# Mutational analysis of a minibinder against a SiaC family protein

The target, a SiaC family regulatory phosphoprotein domain-containing protein from Bacteroidota, has the sequence: MESILIEATHSTPAINFNMDGRLMIEGRSLPEDVNKFYKPLIEWIVKLAAESVKMDINLEYLNSASSKKLLELLRIMDANSRIKSLIVNWHYEEGDDDSLEMGQIFEEVLNRAIFHYHEYAEAA

The starting 69-residue minibinder is: EEPWEERFKRVFRKILSRKRKKFGDEHKEEFDKMDAEIDEYVRQNPDDEDKLIDFLLEERFILRELVKQ

Backbone model:
């Protein structure tokens, strides 16, 4: 399997999914066709063979449909017993209580993923 | 092991609790209405984790929009 590298657009996030388990999603997620954008990512995650996964999530904008897909990605990894270590680095802007809440919801829905929360300053 | 239905209710009620604390009595009727809808939706979909998760996420976005008003 090969790594996935997708550049961000105004409405879709940047993706950097490495075969070694270092995953990144960053930017804004409000695609017109959420299924079309996320389907190849979900299919890739199903085939991921890494035993240690660390995913960095830094989303300034995440619509409801995208949040469902992102959680699906995480649930697949959380349920995959081959993955021995699943770490989620949840990045959120200072004062963005809604983003922090989303990360906390994901953490509570998942069974064993370890969440680390990384606050960053709002741009002036 | 907590049944999934109870985990779902606990998570959604935690969201509502944080909103009630932040807004006091503002929007209380809508929060009460959503609280009651959680119980009914879980009763109608007791074994469907995907539907319950979808509902949780959709209602959370509705709550977020409500409190911006």
């Amino acid at each position: 399997m090969e790594s996935i590298l997708i550049e961000a657009t105004h409405s879709t996030p940047a993706i950097n999914f490495n075969m070694d388990g270092r995953l990144m999603i960053e930017g804004r997620s409000l695609p017109e066709d959420v299924n079309k954008f996320y389907k190849p990512l979900i299919e890739w995650i199903v085939k991921l063979a890494a035993e240690s996964v660390k995913m960095d999530i830094n989303l300034e904008y995440l619509n409801s449909a995208s949040s469902k897909k992102l959680l699906e990605l995480l649930r697949i990894m959380d349920a995959n017993s081959r993955i021995k270590s699943l770490i989620v680095n949840w990045h959120y802007e200072e004062g963005d209580d809604d983003s922090l809440e989303m990360g906390q919801i994901f953490e509570e829905v998942l069974n064993r993923a370890i969440f680390h929360y990384h606050e960053y300053a709002e741009a002036a | 092991e907590e049944p999934w239905e109870e985990r779902f209710k606990r998570v959604f009620r935690k969201i509502l609790s944080r909103k009630r604390k932040k807004f006091g009595d503002e929007h209380k009727e809508e929060f009460d209405k959503m609280d009651a809808e959680i119980d009914e939706y879980v009763r109608q979909n007791p074994d469907d984790e995907d539907k319950l998760i979808d509902f949780l996420l959709e209602e959370r976005f509705i709550l977020r929009e409500l409190v911006k008003q």

The site is largely helical. Binder helix 1 runs along target D97, E101, I105, E108 and V109, reaching loop residue N111. Binder helix 3 covers target S64, S67, K68 and R75, and also meets D98, E101, M102 and I105. All structures and binding changes described here are computational predictions rather than observations. Mutations always refer to the binder.

## V11I

Predicted affinity after V11I stands above that of the starting design. In helix 1, valine only grazes target I105 and E108, whereas isoleucine rests against both and reaches V109. The extra methyl group probably fills space over this partly hydrophobic surface. This candidate becomes the current lead.

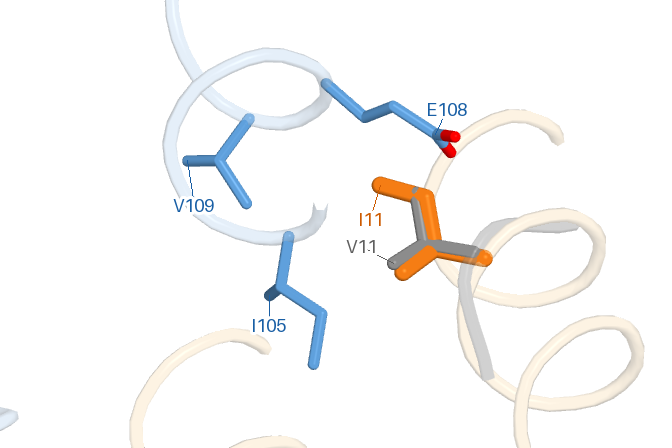
V11I with target I105, E108 and V109; the old side chain is gray, the new one orange and target residues blue. Each close-up shows one of several predicted models, with close polar atoms joined by dashes; the text counts only contacts that most of the models share.

## R7E

The predicted effect of R7E on binding is unfavorable. Binder R7 hydrogen-bonds to target N111 and the backbone of E108 and V109. Glutamate cannot donate such bonds and only brushes the site. The salt bridge from binder R10 to target E108 also disappears.

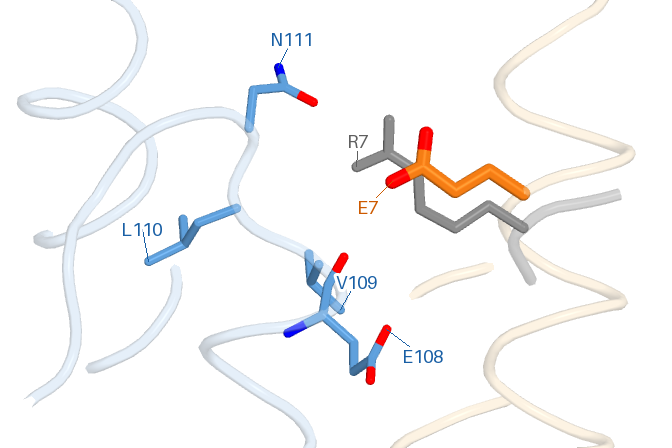
R7E with target E108, V109, L110 and N111.

## R7N + D50Q + L57F

With R7N + D50Q + L57F, the candidate is predicted to bind more loosely than the current lead. Asparagine loses the hydrogen bonds of R7, and neutral Q50 forfeits a salt bridge to target R75. In helix 3, F57 adds target L71, I105 and F106 to leucine's contacts, but its own contribution cannot be separated from those losses.

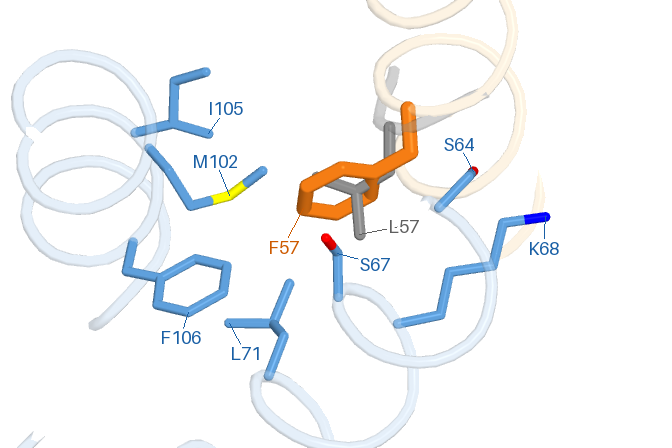
L57F with target S64, S67, K68, L71, M102, I105 and F106.

## I15L + K22Y + R64P

Computed affinity falls with I15L + K22Y + R64P. L15 keeps target I105 and adds E101, Y22 remains marginal to target D97, and P64 still touches target D98. However, binder R60 loses its salt bridge to E101 and its packing against I105. Proline may disturb helix 3, although no candidate tests it alone.

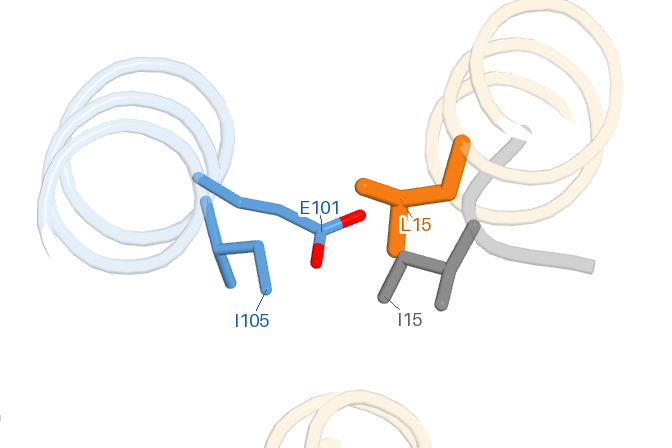
I15L with target E101 and I105.

## R10L

R10L has an unfavorable predicted effect. The helix 1 arginine pairs with target E108, while leucine finds no lasting partner. A short, uncharged side chain seems poorly suited to reaching this carboxylate.

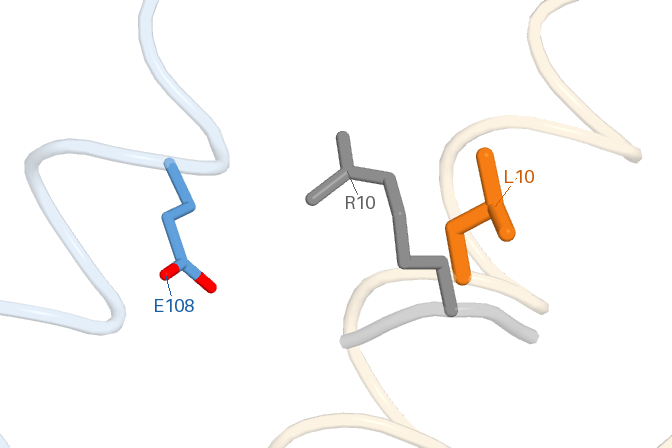
R10L with target E108.

## R10E + K14E + E58D

The R10E + K14E + E58D candidate is modelled as a looser binder than the current lead. The charge reversals in helix 1 remove the salt bridges to target E108. The shorter D58 still pairs with target K68 but loses the hydrogen bond to S64. A new bridge from binder R64 to target D98 apparently does not compensate.

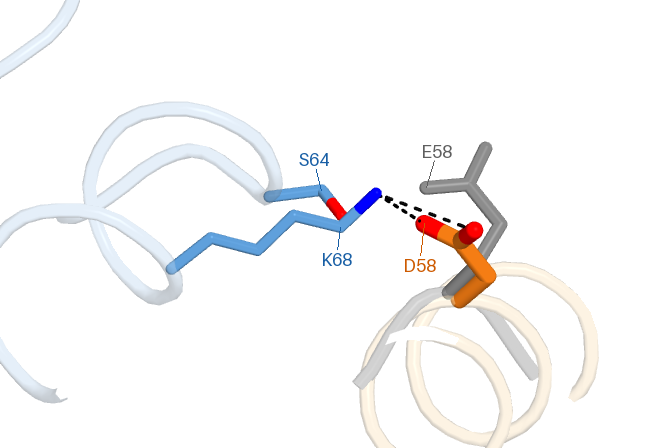
E58D with target S64 and K68.

## R7S

After R7S, predicted affinity lies below that of the current lead. Serine can donate a hydrogen bond, but makes no persistent contact with target E108, V109 or N111. Together with the glutamate and asparagine variants, this suggests that position 7 needs both reach and donor groups.

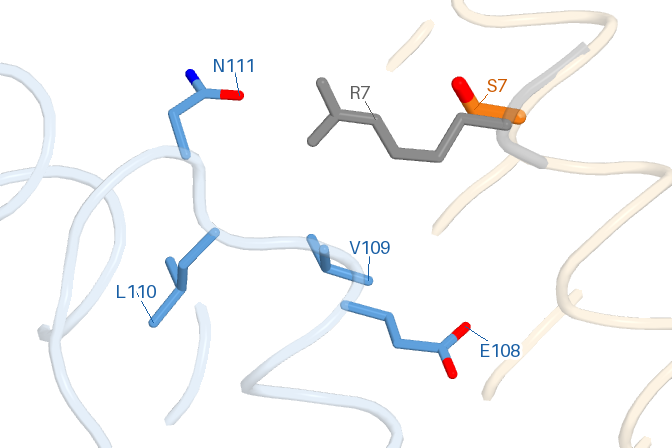
R7S with target E108, V109, L110 and N111.

## W4L

W4L has essentially no effect on predicted binding, and the current lead is retained. Leucine gives up the tryptophan's contact with target V109. Binder R7 now lies against V109 and binder L56 against target I105, which may offset the loss.

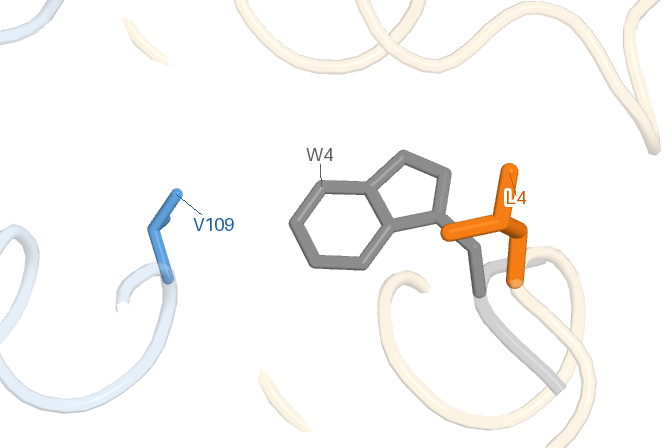
W4L with target V109.

## D54E

D54E yields a candidate predicted to bind about as tightly as the current lead. Aspartate already rests against target K68, and the longer glutamate adds a salt bridge. Since binder E58 already pairs with that lysine, another acid may offer little. The mutation is not adopted.

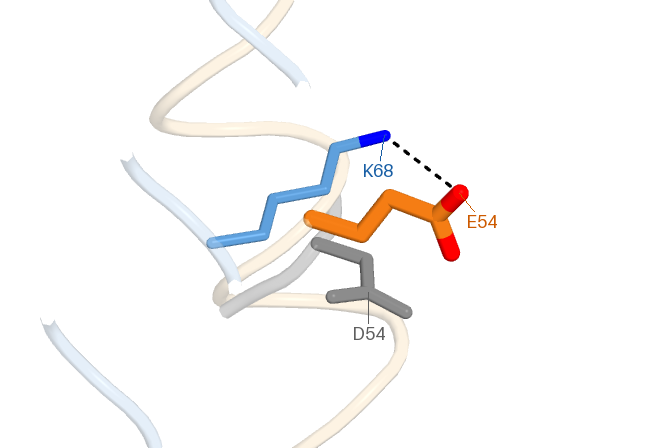
D54E with target K68.

## R18Y + E49D + L57D

Predicted affinity after R18Y + E49D + L57D drops far below that of the current lead, and no reliable bound arrangement emerges. The original residues pair with target E101 (R18), pair with R75 (E49), and nestle against S67, K68 and M102 (L57). Burying a charge at position 57 is a plausible cause, but the mutations are not separated.

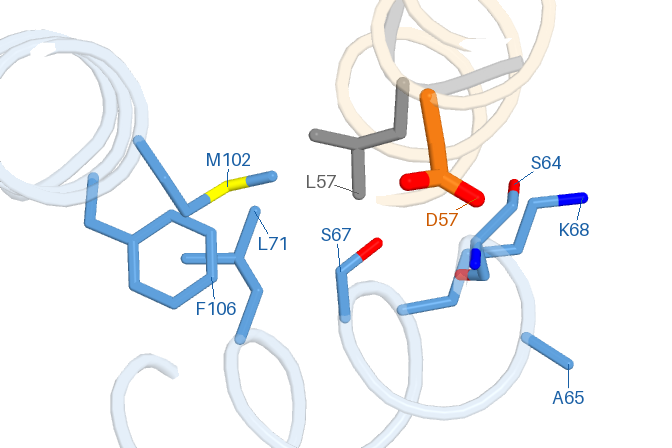
L57D, superimposed on the earlier design's pose, with target S64, A65, S67, K68, L71, M102 and F106.

## L57P

The computed effect of L57P is strongly unfavorable, again leaving the binder's placement uncertain. Leucine sits against target S67, K68 and M102. Proline is shorter and lacks a backbone NH, so it probably both removes packing and distorts helix 3.

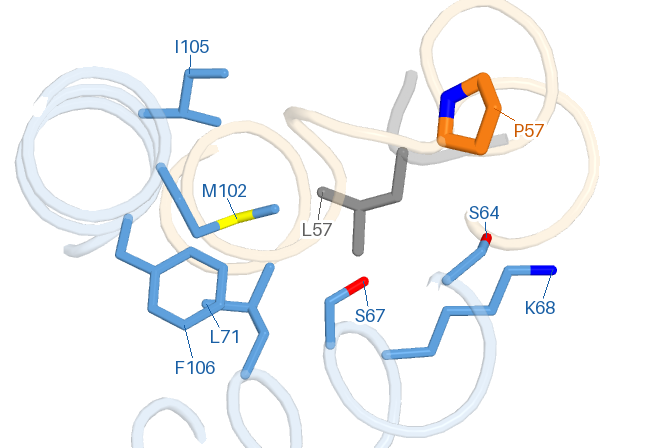
L57P, superimposed on the earlier design's pose, with target S64, S67, K68, L71, M102, I105 and F106.

## R7S + L56M + E58L

R7S + L56M + E58L gives a much looser predicted binder than the current lead. S7 again loses arginine's hydrogen bonds, while M56 makes firmer contact with target I105. L58 surrenders the hydrogen bond to target S64 and the salt bridge to K68, although binder D54 takes up the latter. The decline exceeds that of R7S alone, implicating the helix 3 mutations too.

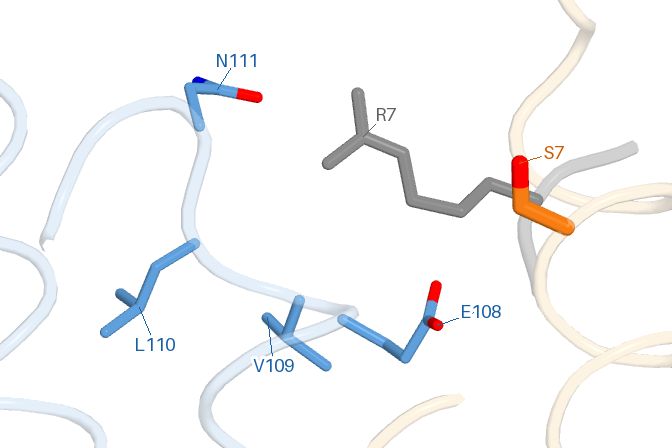
R7S with target E108, V109, L110 and N111.

## R10Y

Modelled affinity decreases with R10Y. Tyrosine skims target E108 but cannot replace the salt bridge. As with leucine, the missing positive charge is the likely explanation.

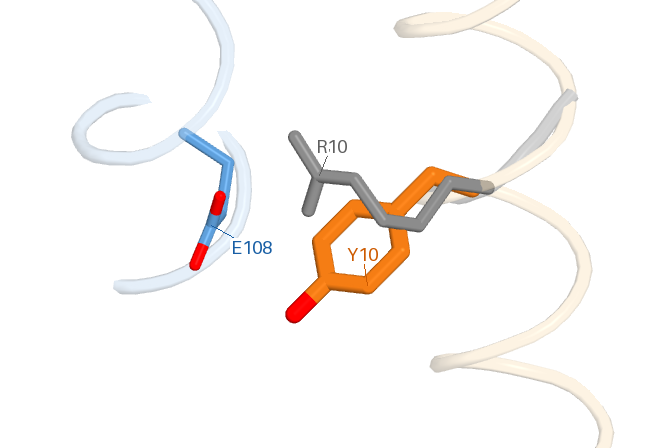
R10Y with target E108.

## R60H

The predicted effect of R60H is favorable. In helix 3, arginine forms a salt bridge to target E101 and a hydrogen bond to the D98 backbone. Histidine instead lies against both, hydrogen-bonds to E101, and keeps M102 and I105. Binder L56 also settles against I105, and binder R64 pairs with D98. The compact ring may fit this mixed polar and hydrophobic surface better. This candidate becomes the current lead.

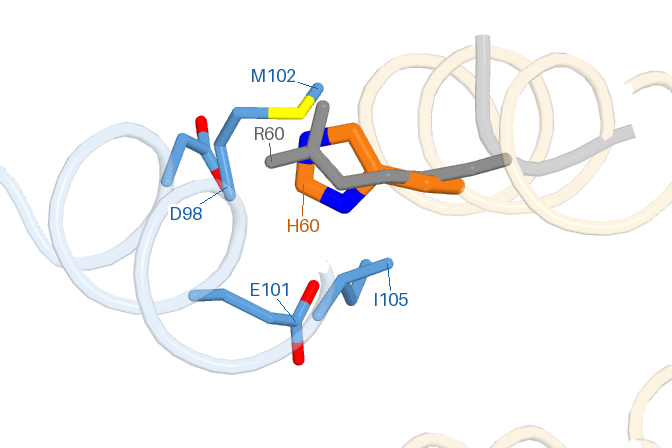
R60H with target D98, E101, M102 and I105.

## R10E + L56M + F61E

The R10E + L56M + F61E candidate is expected to bind about as tightly as the current lead, and is not adopted. Binder positions 10 and 14 lose their salt bridges to target E108, but R7 gains one. M56 preserves contact with target I105. E61 trades phenylalanine's broad packing, from target L62 to S67 and M102, for hydrogen bonds to S64. These gains and losses may cancel.

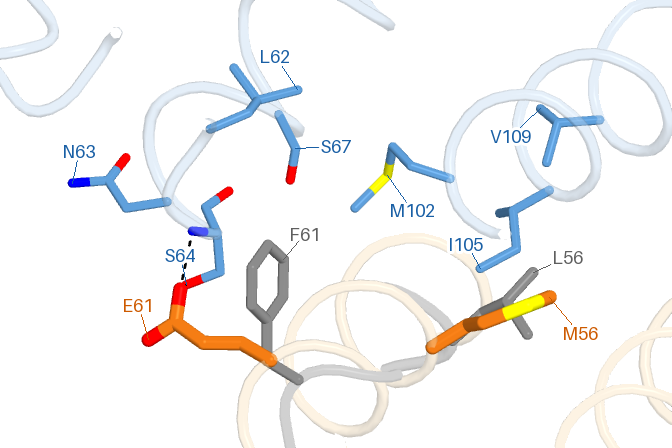
F61E and L56M with target L62, N63, S64, S67, M102, I105 and V109.

## W4Y + R18K + H60E

Predicted affinity after W4Y + R18K + H60E stays roughly level with the current lead, which is retained. Y4 leaves target V109, and K18 exchanges a salt bridge to E101 for packing there and a hydrogen bond to target Q104. E60 keeps target M102 and I105 but places like charge near D98. The contacts do not explain why this is tolerated.

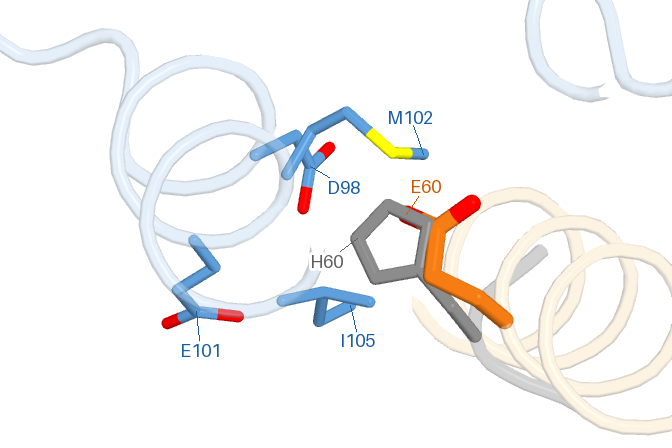
H60E with target D98, E101, M102 and I105.

## L56R

L56R is predicted to be strongly unfavorable for binding. Arginine still touches target I105, but brings charge to a hydrophobic contact. Binder W4 loses target V109, and R7 loses its hydrogen bonds to V109 and N111. This suggests that helix 1 is unsettled, despite new hydrogen bonds elsewhere.

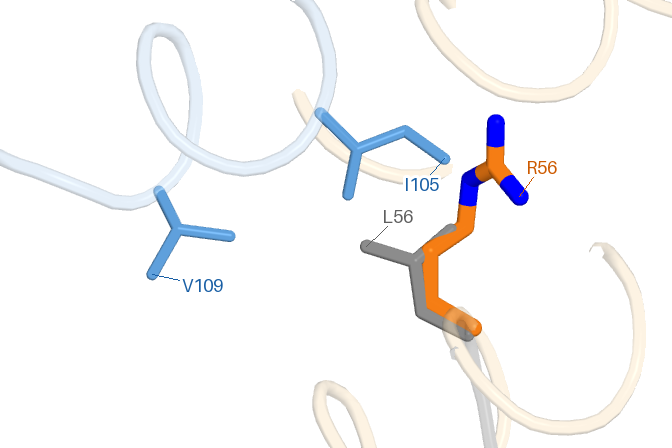
L56R with target I105 and V109.

## E5S + K9V + L57I

With E5S + K9V + L57I, the candidate is a tighter predicted binder than the current lead, and replaces it. Positions 5 and 9 make no sustained target contact before or after. In this lead, L57 touches target K68 and L71, whereas I57 touches K68 and M102. Helix 1 contacts also shift: F8 gains target V109 as W4 loses it, I11 gains Q104, and K14 releases E108. No single mutation can be credited.

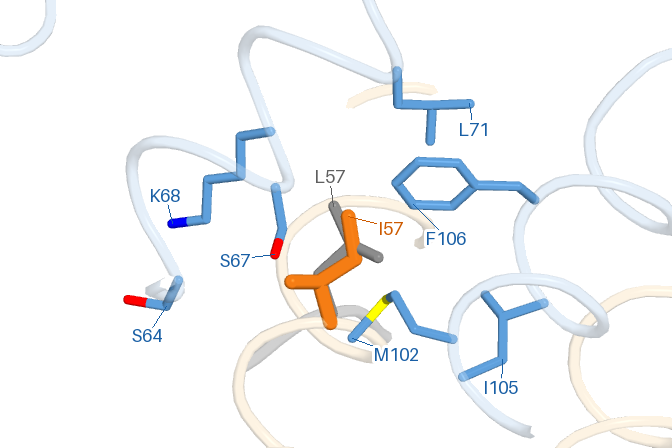
L57I with target S64, S67, K68, L71, M102, I105 and F106.

## The resulting design

The best design combines E5S + K9V + V11I + L57I + R60H. Its interface is modelled with confidence, and its predicted binding is far stronger than that of the starting design.

Its sequence is: EEPWSERFVRIFRKILSRKRKKFGDEHKEEFDKMDAEIDEYVRQNPDDEDKLIDFLIEEHFILRELVKQ

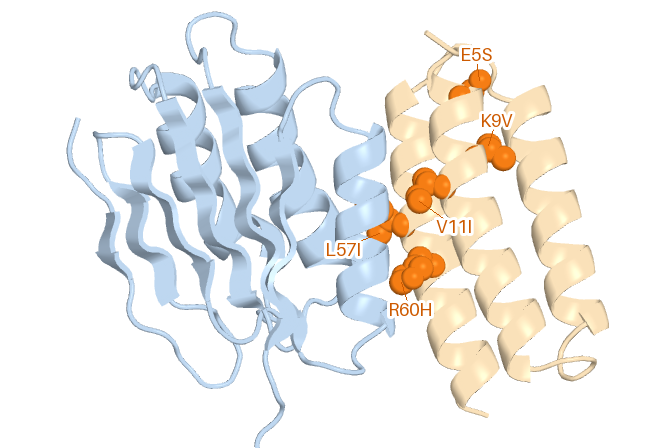
The final complex, with the target pale blue, the binder pale orange and side chains that differ from the start as orange spheres.

## What the target wants from a binder

The predictions favor close packing over target M102, I105 and V109, with isoleucine at binder position 11, uncharged aliphatic residues at 56 and 57, and histidine over arginine at 60. Binder F8, I15, I53 and F61 extend this surface, while W4 appears dispensable.

Around it, the predictions favor long, basic side chains facing target E108 and N111. Arginine 7 supplies hydrogen bonds, and arginine 10 a salt bridge whose loss is tolerated only in a combination where R7 takes it over. Helix 3 presents acids, E49 and D50 to target R75 and E58 to K68, although their individual contributions are not isolated.

The models argue against shorter or acidic residues at binder position 7, arginine at 56 and proline at 57, and more tentatively against aspartate at 57 or proline at 64. An added salt bridge, as with D54E, need not improve predicted affinity.